Single changes to an antibody Fv against a cyanobacterial anti-sigma factor antagonist

The target is an anti-sigma factor antagonist from Cyanophyceae, possibly one domain of it: MIKVIELSGILDGTQVDAFHQQIGEALETGASVILVDLEKVTFMDSSGLGALASAHKKVRAAGKRLSFCSIGEQVKILFELTSMDQVFEVFPNREAFDQTVLSGAVS

Starting Fv, numbered sequentially along each chain: VH: EVQLVESGGGLVQPGGSLRLSCAASGFTFSNHVMSWVRQAPGKGLEWVANINPRGRSKYYLDSLKGRFTISRDNAKNSLYLQMNSLRAEDTAVYYCARLGAWEDITFDPWGQGTLVTVSS VL: DIQMTQSPSSLSASVGDRVTITCRASQGISSALAWYQQKPGKAPKLLLYAASNLQSGVPSRFSGSGSGTDFTLTISSLQPEDFATYYCQQSFGLPWTFGQGTKVEIK

Predicted structure:
Amino acid sequence: MIKVIELSGILDGTQVDAFHQQIGEALETGASVILVDLEKVTFMDSSGLGALASAHKKVRAAGKRLSFCSIGEQVKILFELTSMDQVFEVFPNREAFDQTVLSGAVS
Amino acid sequence: EVQLVESGGGLVQPGGSLRLSCAASGFTFSNHVMSWVRQAPGKGLEWVANINPRGRSKYYLDSLKGRFTISRDNAKNSLYLQMNSLRAEDTAVYYCARLGAWEDITFDPWGQGTLVTVSS
Amino acid sequence: DIQMTQSPSSLSASVGDRVTITCRASQGISSALAWYQQKPGKAPKLLLYAASNLQSGVPSRFSGSGSGTDFTLTISSLQPEDFATYYCQQSFGLPWTFGQGTKVEIK
Repeated sequence: MIKVIELSGILDGTQVDAFHQQIGEALETGASVILVDLEKVTFMDSSGLGALASAHKKVRAAGKRLSFCSIGEQVKILFELTSMDQVFEVFPNREAFDQTVLSGAVS
Repeated sequence: EVQLVESGGGLVQPGGSLRLSCAASGFTFSNHVMSWVRQAPGKGLEWVANINPRGRSKYYLDSLKGRFTISRDNAKNSLYLQMNSLRAEDTAVYYCARLGAWEDITFDPWGQGTLVTVSS
Repeated sequence: DIQMTQSPSSLSASVGDRVTITCRASQGISSALAWYQQKPGKAPKLLLYAASNLQSGVPSRFSGSGSGTDFTLTISSLQPEDFATYYCQQSFGLPWTFGQGTKVEIK
């Protein structure tokens, strides 16, 4: 089962609790893959990045897959600056994620 | 001590080319996003380009795309800027800078700069 | 592109004065703003990041405030070494842009 979480605007400390709740609910409902869609996120600070890293740890500890897609330029540079681009699985867009998951190319 | 030392500036005619170099020391160069920022004489600061730690992601001021190429050699701890088809408006001091100490995208530290003069 | 407008373009002040420099963004940039000091013939030096955070080694007489579009740099008691040009820089979106600068001169 695939759960998509769409975030928007400025990803900062004010969105952390809501985001963690969405991750927890996706795991409780039996999601095996969670996609976080960042297309509408224009800016992310350190609190937002910390929330993504915590979610990555939590989903991985549950034996599940967490992926991201559609990151903007500011977010991409932030991932590169912190080396999260080497940790997070990031697709260029939702279509690329769907093609990978639907094709069964990655287990 | 973190150091960034630029070289390769000089006088060049319009349409000419120059390659700027920046030698880095005092930090793990291969782990950092690096940048070029320029300052025309008596003017303000203008961001030129960034390059990610692996050298695959490059970002440019739109007006410079196609003329300027940022690159790096991590084995030599060196950052480069290839500047082609130079114009008078490219006359500036060019600074090498390391991007960010935190989640913020800031420039710290800066090199001392190298002057490029484009004049006929 | 996000335009950064500083005020004033220059000012004259005496040692001990309180100096305030403003920076206005053409759109909301959250707190994604840095301040730099540049002395003649020298490279810029980072003073503050994220609008109000003091960089290590910067004297406490420097402070920053603001969020959204309007930001200020304050020097509470101007010292002889503070005569310089000051620049703001936004990190909200590419291209990273700077204000035109504010020159602080001896009265």

All structures and outcomes here are computed predictions, with no experimental confirmation.

Candidate 1. Changing VL serine 31 to arginine is predicted to be neutral. Neither side chain at this CDR-L1 position keeps a stable contact with the target, so the added length and positive charge seem to find no partner. The starting design remains the parent sequence.

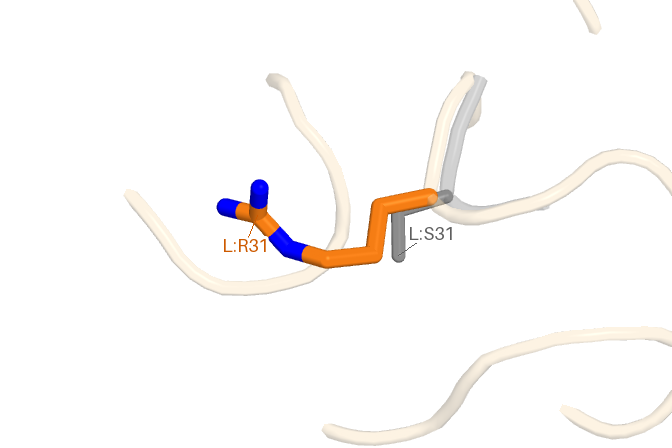
VL Ser31 to Arg, with no target residue near enough to draw; close-ups show the old side chain in gray, the new one in orange and target residues in blue. Each close-up shows one of several predicted models, with close polar atoms joined by dashes; the text goes by what most predictions agree on, which may be fewer bonds.

Candidate 2. VH threonine 106 to alanine is predicted to be strongly deleterious. The model can no longer place the Fv reliably, although Thr106 has no lasting target contact to lose. The contacts do not explain this; perhaps threonine's branched, hydroxyl-bearing side chain helps shape CDR-H3. Thr106 stays.

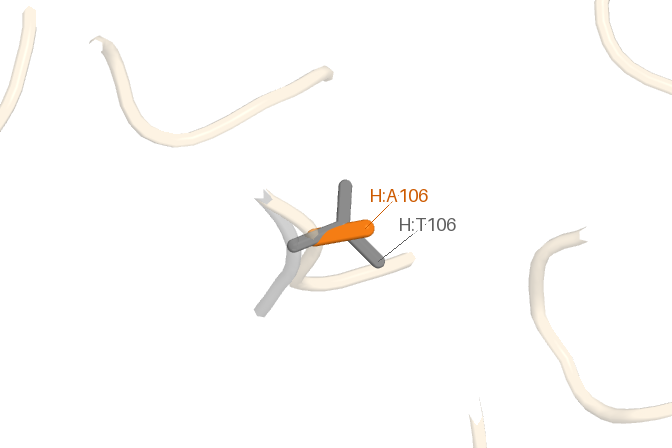
VH Thr106 to Ala, overlaid on the parent's pose, with no target residue near enough to draw.

Candidate 3. With VH histidine 32 changed to asparagine, the Fv is more likely to bind, by the model. Neither residue touches the target consistently, so any benefit is presumably indirect, possibly through the way a smaller polar side chain settles into CDR-H1. Asn32 joins the parent sequence.

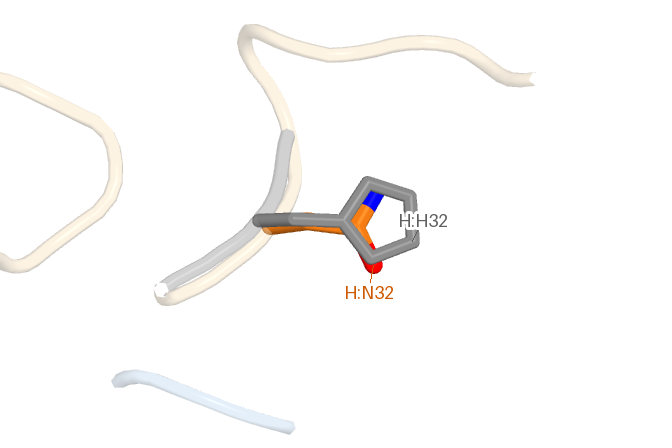
VH His32 to Asn, with no target residue near enough to draw.

Candidate 4. VH isoleucine 105 to asparagine comes out ahead in the prediction. In CDR-H3, isoleucine lies against target Ile77 and Leu81, whereas asparagine only grazes target Leu78 and Leu81. The pose moves: VH Tyr59 and Ala101 now meet target Leu81, and VH Trp102 reaches target Met84. Meanwhile, VH Val33 and Asn52 stop resting against target Glu80, and VH Ser57 loses its hydrogen bond to it. Giving up one hydrophobic side chain appears to allow a better fit for its neighbours. The change is carried forward.

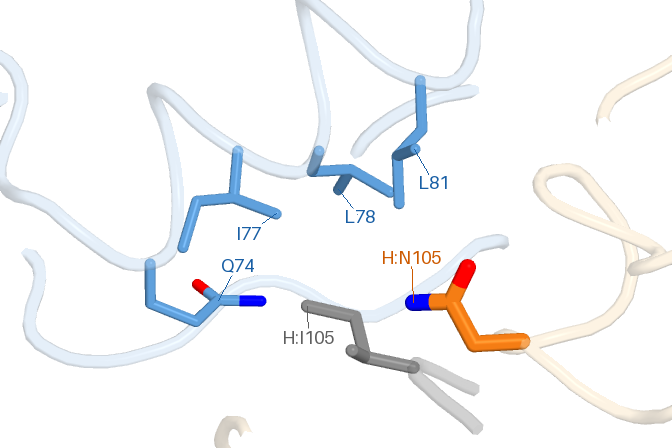
VH Ile105 to Asn, with target Gln74, Ile77, Leu78 and Leu81.

Candidate 5. VH alanine 101 to phenylalanine is predicted to be very harmful. The alanine methyl group in CDR-H3 sits against target Leu81, and with a phenyl ring in its place no dependable binding arrangement emerges. The ring suits leucine chemically, so lack of room is the likelier problem. Ala101 is retained.

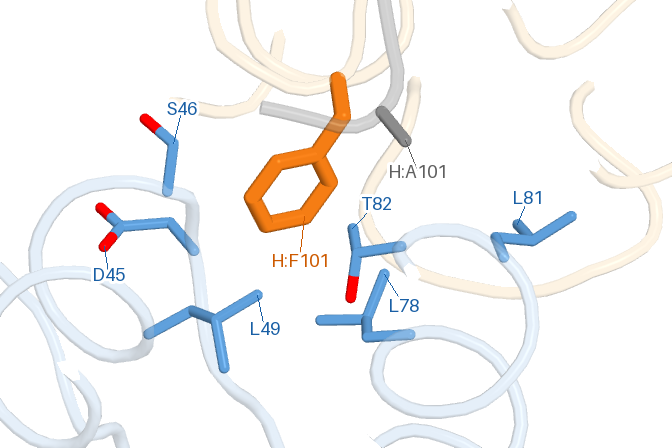
VH Ala101 to Phe, with target Asp45, Ser46, Leu49, Leu78, Leu81 and Thr82.

Candidate 6. Changing VL leucine 94 to alanine leaves the Fv much less likely to bind, by the model. Leu94 extends from CDR-L3 to cover Ile77 on a target helix, and without it the placement of the Fv becomes uncertain. A methyl group is probably too short to preserve this hydrophobic pairing. The parent sequence keeps leucine.

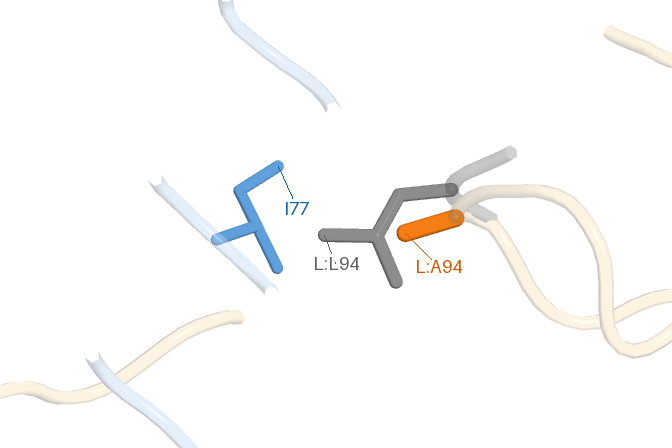
VL Leu94 to Ala, overlaid on the parent's pose, with target Ile77.

Candidate 7. VH alanine 101 to tryptophan falls far behind in the prediction. The snug alanine contact with target Leu81 again gives way to a complex the model cannot settle. Both aromatic replacements fare badly, which supports the inference that this CDR-H3 position has little spare space. The change is dropped.

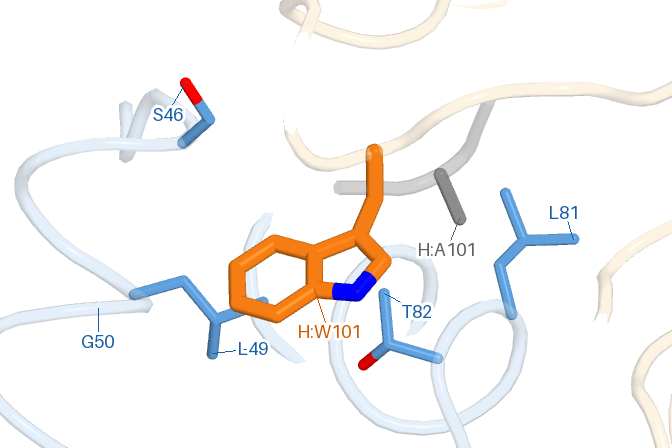
VH Ala101 to Trp, with target Ser46, Leu49, Gly50, Leu81 and Thr82.

Candidate 8. VL leucine 94 to histidine is predicted to be deleterious. Histidine still reaches target Ile77, and VL Trp96 picks up target Leu81, but VH Asp104 loses its close fit with target Ser46, as does VL Ser30 with target Ile10. The penalty is milder than for alanine, suggesting that bulk helps here but that a flat, polar ring is an imperfect stand-in for leucine. Leu94 stays.

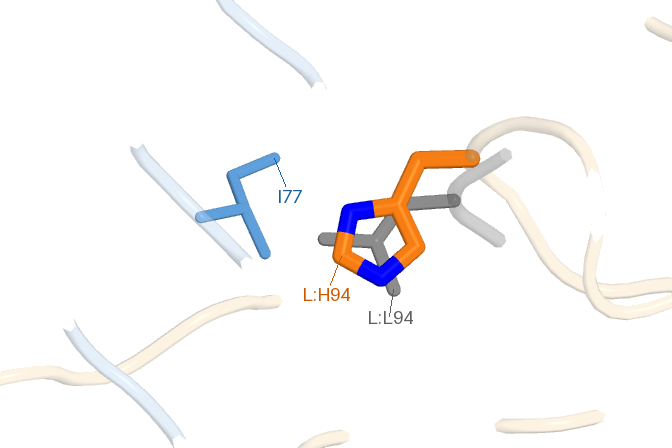
VL Leu94 to His, with target Ile77.

Candidate 9. VH proline 53 to asparagine is predicted to be beneficial. The CDR-H2 proline only brushes target Leu81 and Ser83, while asparagine forms a hydrogen bond with Ser83, a loop residue. VH Asn52 and VL Trp96 also close in on target Leu81. An amide can pair with serine in a way that proline's ring cannot, which plausibly contributes to the gain. This candidate becomes the parent sequence.

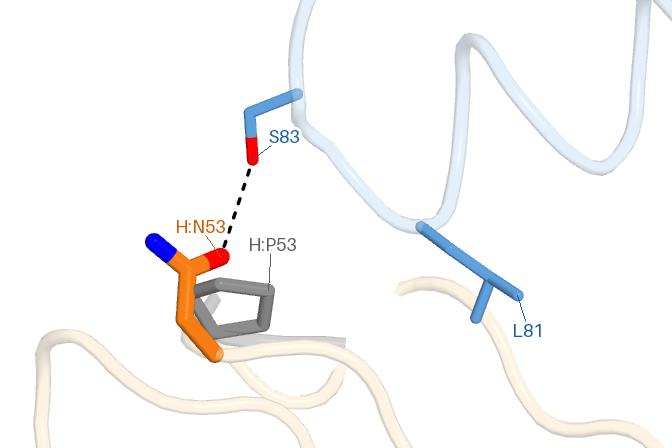
VH Pro53 to Asn, with target Leu81 and Ser83.

Candidate 10. The change of VH asparagine 52 to arginine comes out behind in the prediction. Asn52, in CDR-H2, hydrogen-bonds to the target Glu80 backbone and rests against target Leu81. Arginine keeps that bond, leans on Glu80 instead of Leu81 and forms a salt bridge with target Asp85, while VH Leu99 gains contact with Leu81. However, the hydrogen bonds from VH Asn53 to target Ser83 and from VH Arg54 to target Gln86 disappear. The long side chain seems to cost its neighbours more than the charge pair returns. Asn52 is retained.

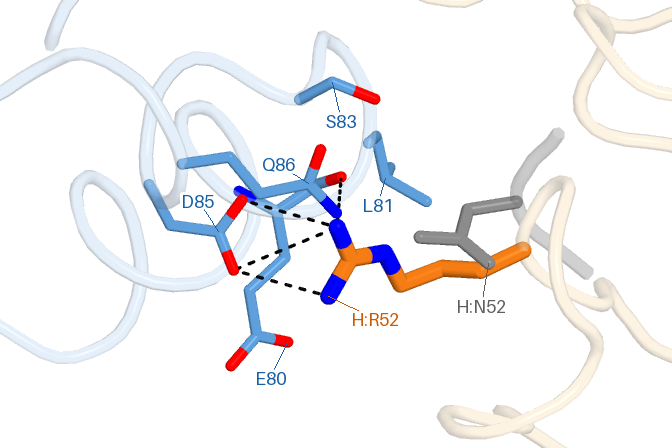
VH Asn52 to Arg, with target Glu80, Leu81, Ser83, Asp85 and Gln86.

Candidate 11. VL phenylalanine 92 to leucine is predicted to be highly deleterious. Phe92 in CDR-L3 lies against Phe43 on a target loop, and the leucine variant yields no trustworthy placement. Hydrophobicity alone appears insufficient; the broad aromatic surface may be what suits the target's ring. The parent sequence is unchanged.

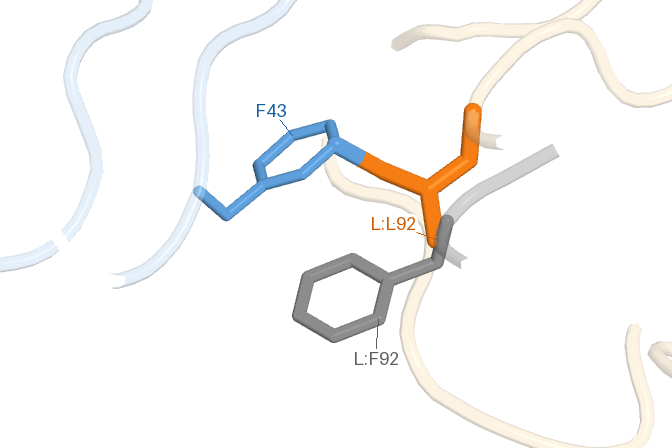
VL Phe92 to Leu, with target Phe43.

Candidate 12. With VH valine 33 changed to glutamine, binding is less likely, by the model. Valine in CDR-H1 sits firmly against target Leu81, whereas glutamine only skims Leu81 and Thr82. A new hydrogen bond from VH Asn52 to target Ser83 and a contact from VH Leu99 to Leu81 do not compensate. A flexible polar side chain is probably a poor partner for this leucine, and the change is discarded.

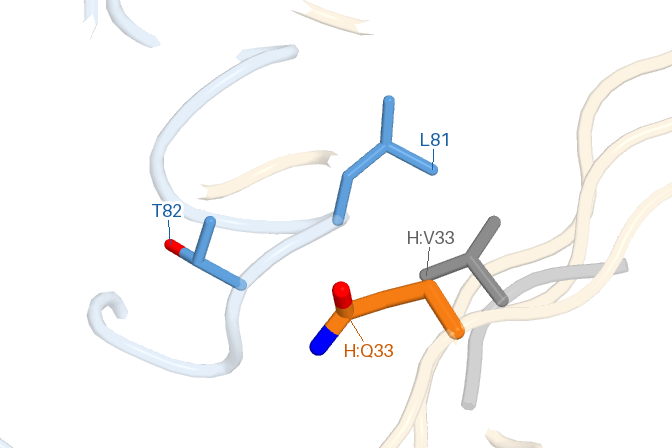
VH Val33 to Gln, with target Leu81 and Thr82.

Candidate 13. VH tryptophan 102 to leucine is predicted to be severely harmful. From CDR-H3, the indole spans target Leu49, Thr82 and Met84. Leucine makes a hydrogen bond to target Ser46 through its backbone, but of the indole's partners it keeps only Thr82. It is apparently too small to cover this largely hydrophobic patch between helices. Trp102 stays.

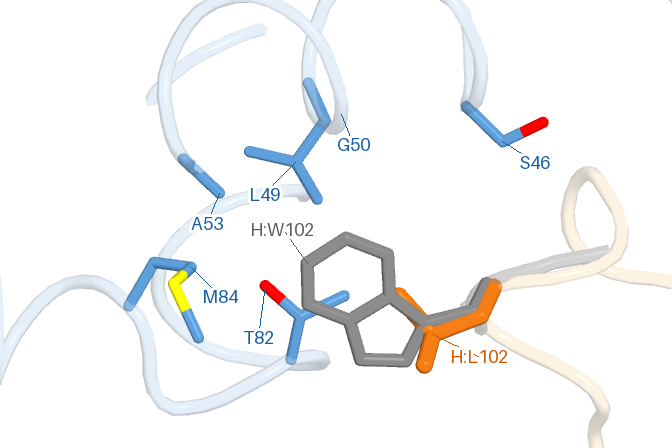
VH Trp102 to Leu, with target Ser46, Leu49, Gly50, Ala53, Thr82 and Met84.

Candidate 14. Changing VH serine 57 to leucine puts the design behind in the prediction. Serine is only just in touch with target Glu80, and leucine presses against it more fully. Yet VH Asn52, also in CDR-H2, loses both its hydrogen bond to the Glu80 backbone and its contact with target Leu81. Nonpolar bulk beside this acidic residue may push the loop out of position. Serine is kept.

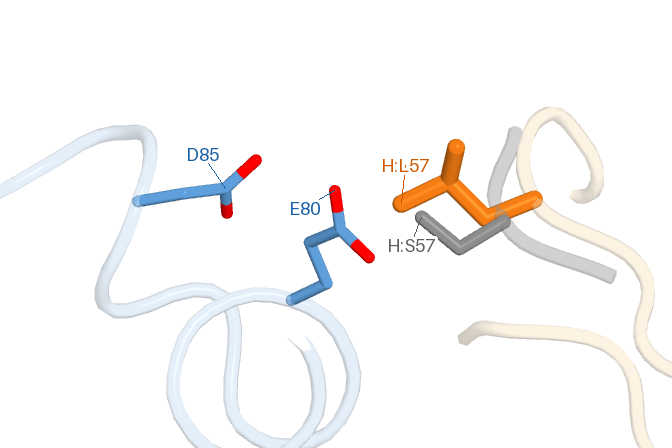
VH Ser57 to Leu, with target Glu80 and Asp85.

Candidate 15. VH asparagine 52 to leucine makes the Fv far less likely to bind, by the model. Asparagine combines a hydrogen bond to the target Glu80 backbone with contact to target Leu81; with leucine, the model finds no convincing complex. Leucine is similar in size, but its side chain cannot form hydrogen bonds. Together with the arginine result, this suggests a preference for a compact polar residue. Asn52 remains.

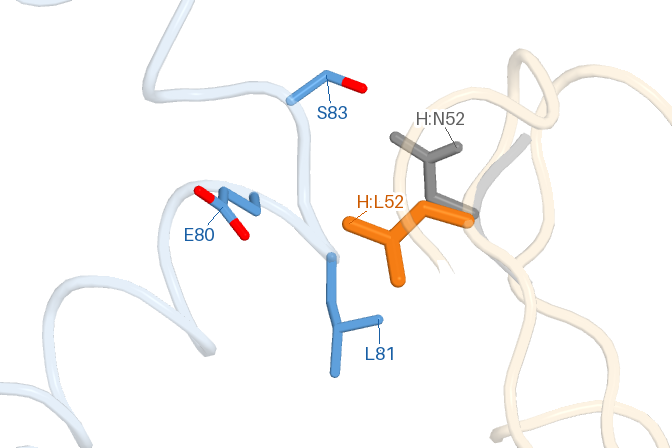
VH Asn52 to Leu, overlaid on the parent's pose, with target Glu80, Leu81 and Ser83.

Candidate 16. VH valine 33 to proline is predicted to be helpful. Proline keeps valine's contact with target Leu81, and VH Leu99 joins it there, although VH Tyr59 leaves Leu81 and VH Asn52 loses its bond to the target Glu80 backbone. This exchange does not clearly explain the gain, particularly as Leu99 makes the same contact in the glutamine variant. Proline is compact and nonpolar like valine, and may also stiffen CDR-H1. It enters the parent sequence.

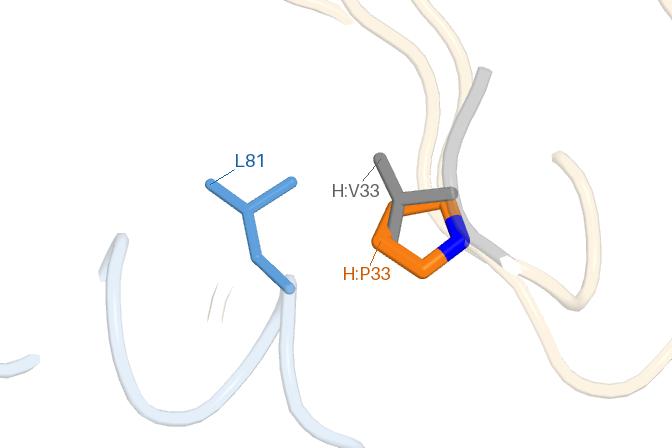
VH Val33 to Pro, with target Leu81.

Candidate 17. VH leucine 99 to arginine is predicted to be strongly deleterious. Leu99 in CDR-H3 belongs to the cluster around target Leu81, and with arginine the model loses confidence in how the Fv sits. A long, charged side chain is probably hard to accommodate in these nonpolar surroundings. Leu99 is retained.

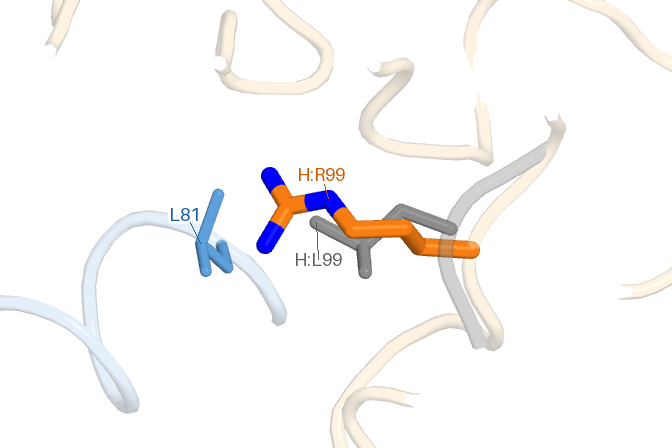
VH Leu99 to Arg, overlaid on the parent's pose, with target Leu81.

The best design overall is candidate 16, which carries VH histidine 32 to asparagine, valine 33 to proline, proline 53 to asparagine and isoleucine 105 to asparagine. It comes out far ahead of the starting design in the prediction, with a confidently modelled interface.

Final sequence: VH: EVQLVESGGGLVQPGGSLRLSCAASGFTFSNNPMSWVRQAPGKGLEWVANINNRGRSKYYLDSLKGRFTISRDNAKNSLYLQMNSLRAEDTAVYYCARLGAWEDNTFDPWGQGTLVTVSS VL: DIQMTQSPSSLSASVGDRVTITCRASQGISSALAWYQQKPGKAPKLLLYAASNLQSGVPSRFSGSGSGTDFTLTISSLQPEDFATYYCQQSFGLPWTFGQGTKVEIK

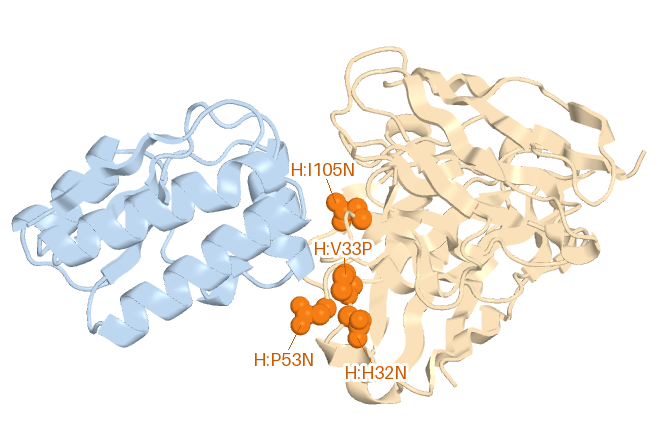
The whole final complex, with the target in pale blue, the Fv in pale orange and side chains that differ from the start as orange spheres.

Against this target, the predictions favor a close-fitting hydrophobic core around Leu81, supplied by VH Pro33, Leu99 and Ala101 and VL Trp96, with VH Asn52 alongside. Nearby patches each favor a particular shape: tryptophan at VH 102 for target Leu49, Thr82 and Met84, leucine at VL 94 for target Ile77, and an aromatic ring at VL 92 for target Phe43, which VL Ser30 and Ala32 also touch.

Around this core, the predictions favor polar partners. VH Asn53 hydrogen-bonds to target Ser83, VH Arg54 to target Gln86, VH Ser57 and Tyr59 to target Glu80, and VH Asp104 to target Ser46, despite the like charge of target Asp45 nearby. Of these positions, only 53 and 57 are tested directly. Asparagine at VH 32 and 105 and threonine at VH 106 are also preferred, with little or no direct contact.

The predictions argue against aromatic bulk at VH 101, glutamine at VH 33, charge at VH 99, leucine at VH 52 or 57, and smaller side chains at VH 102, VL 92 or VL 94. Even a salt bridge from VH 52 is disfavored when it comes with the loss of neighbouring hydrogen bonds.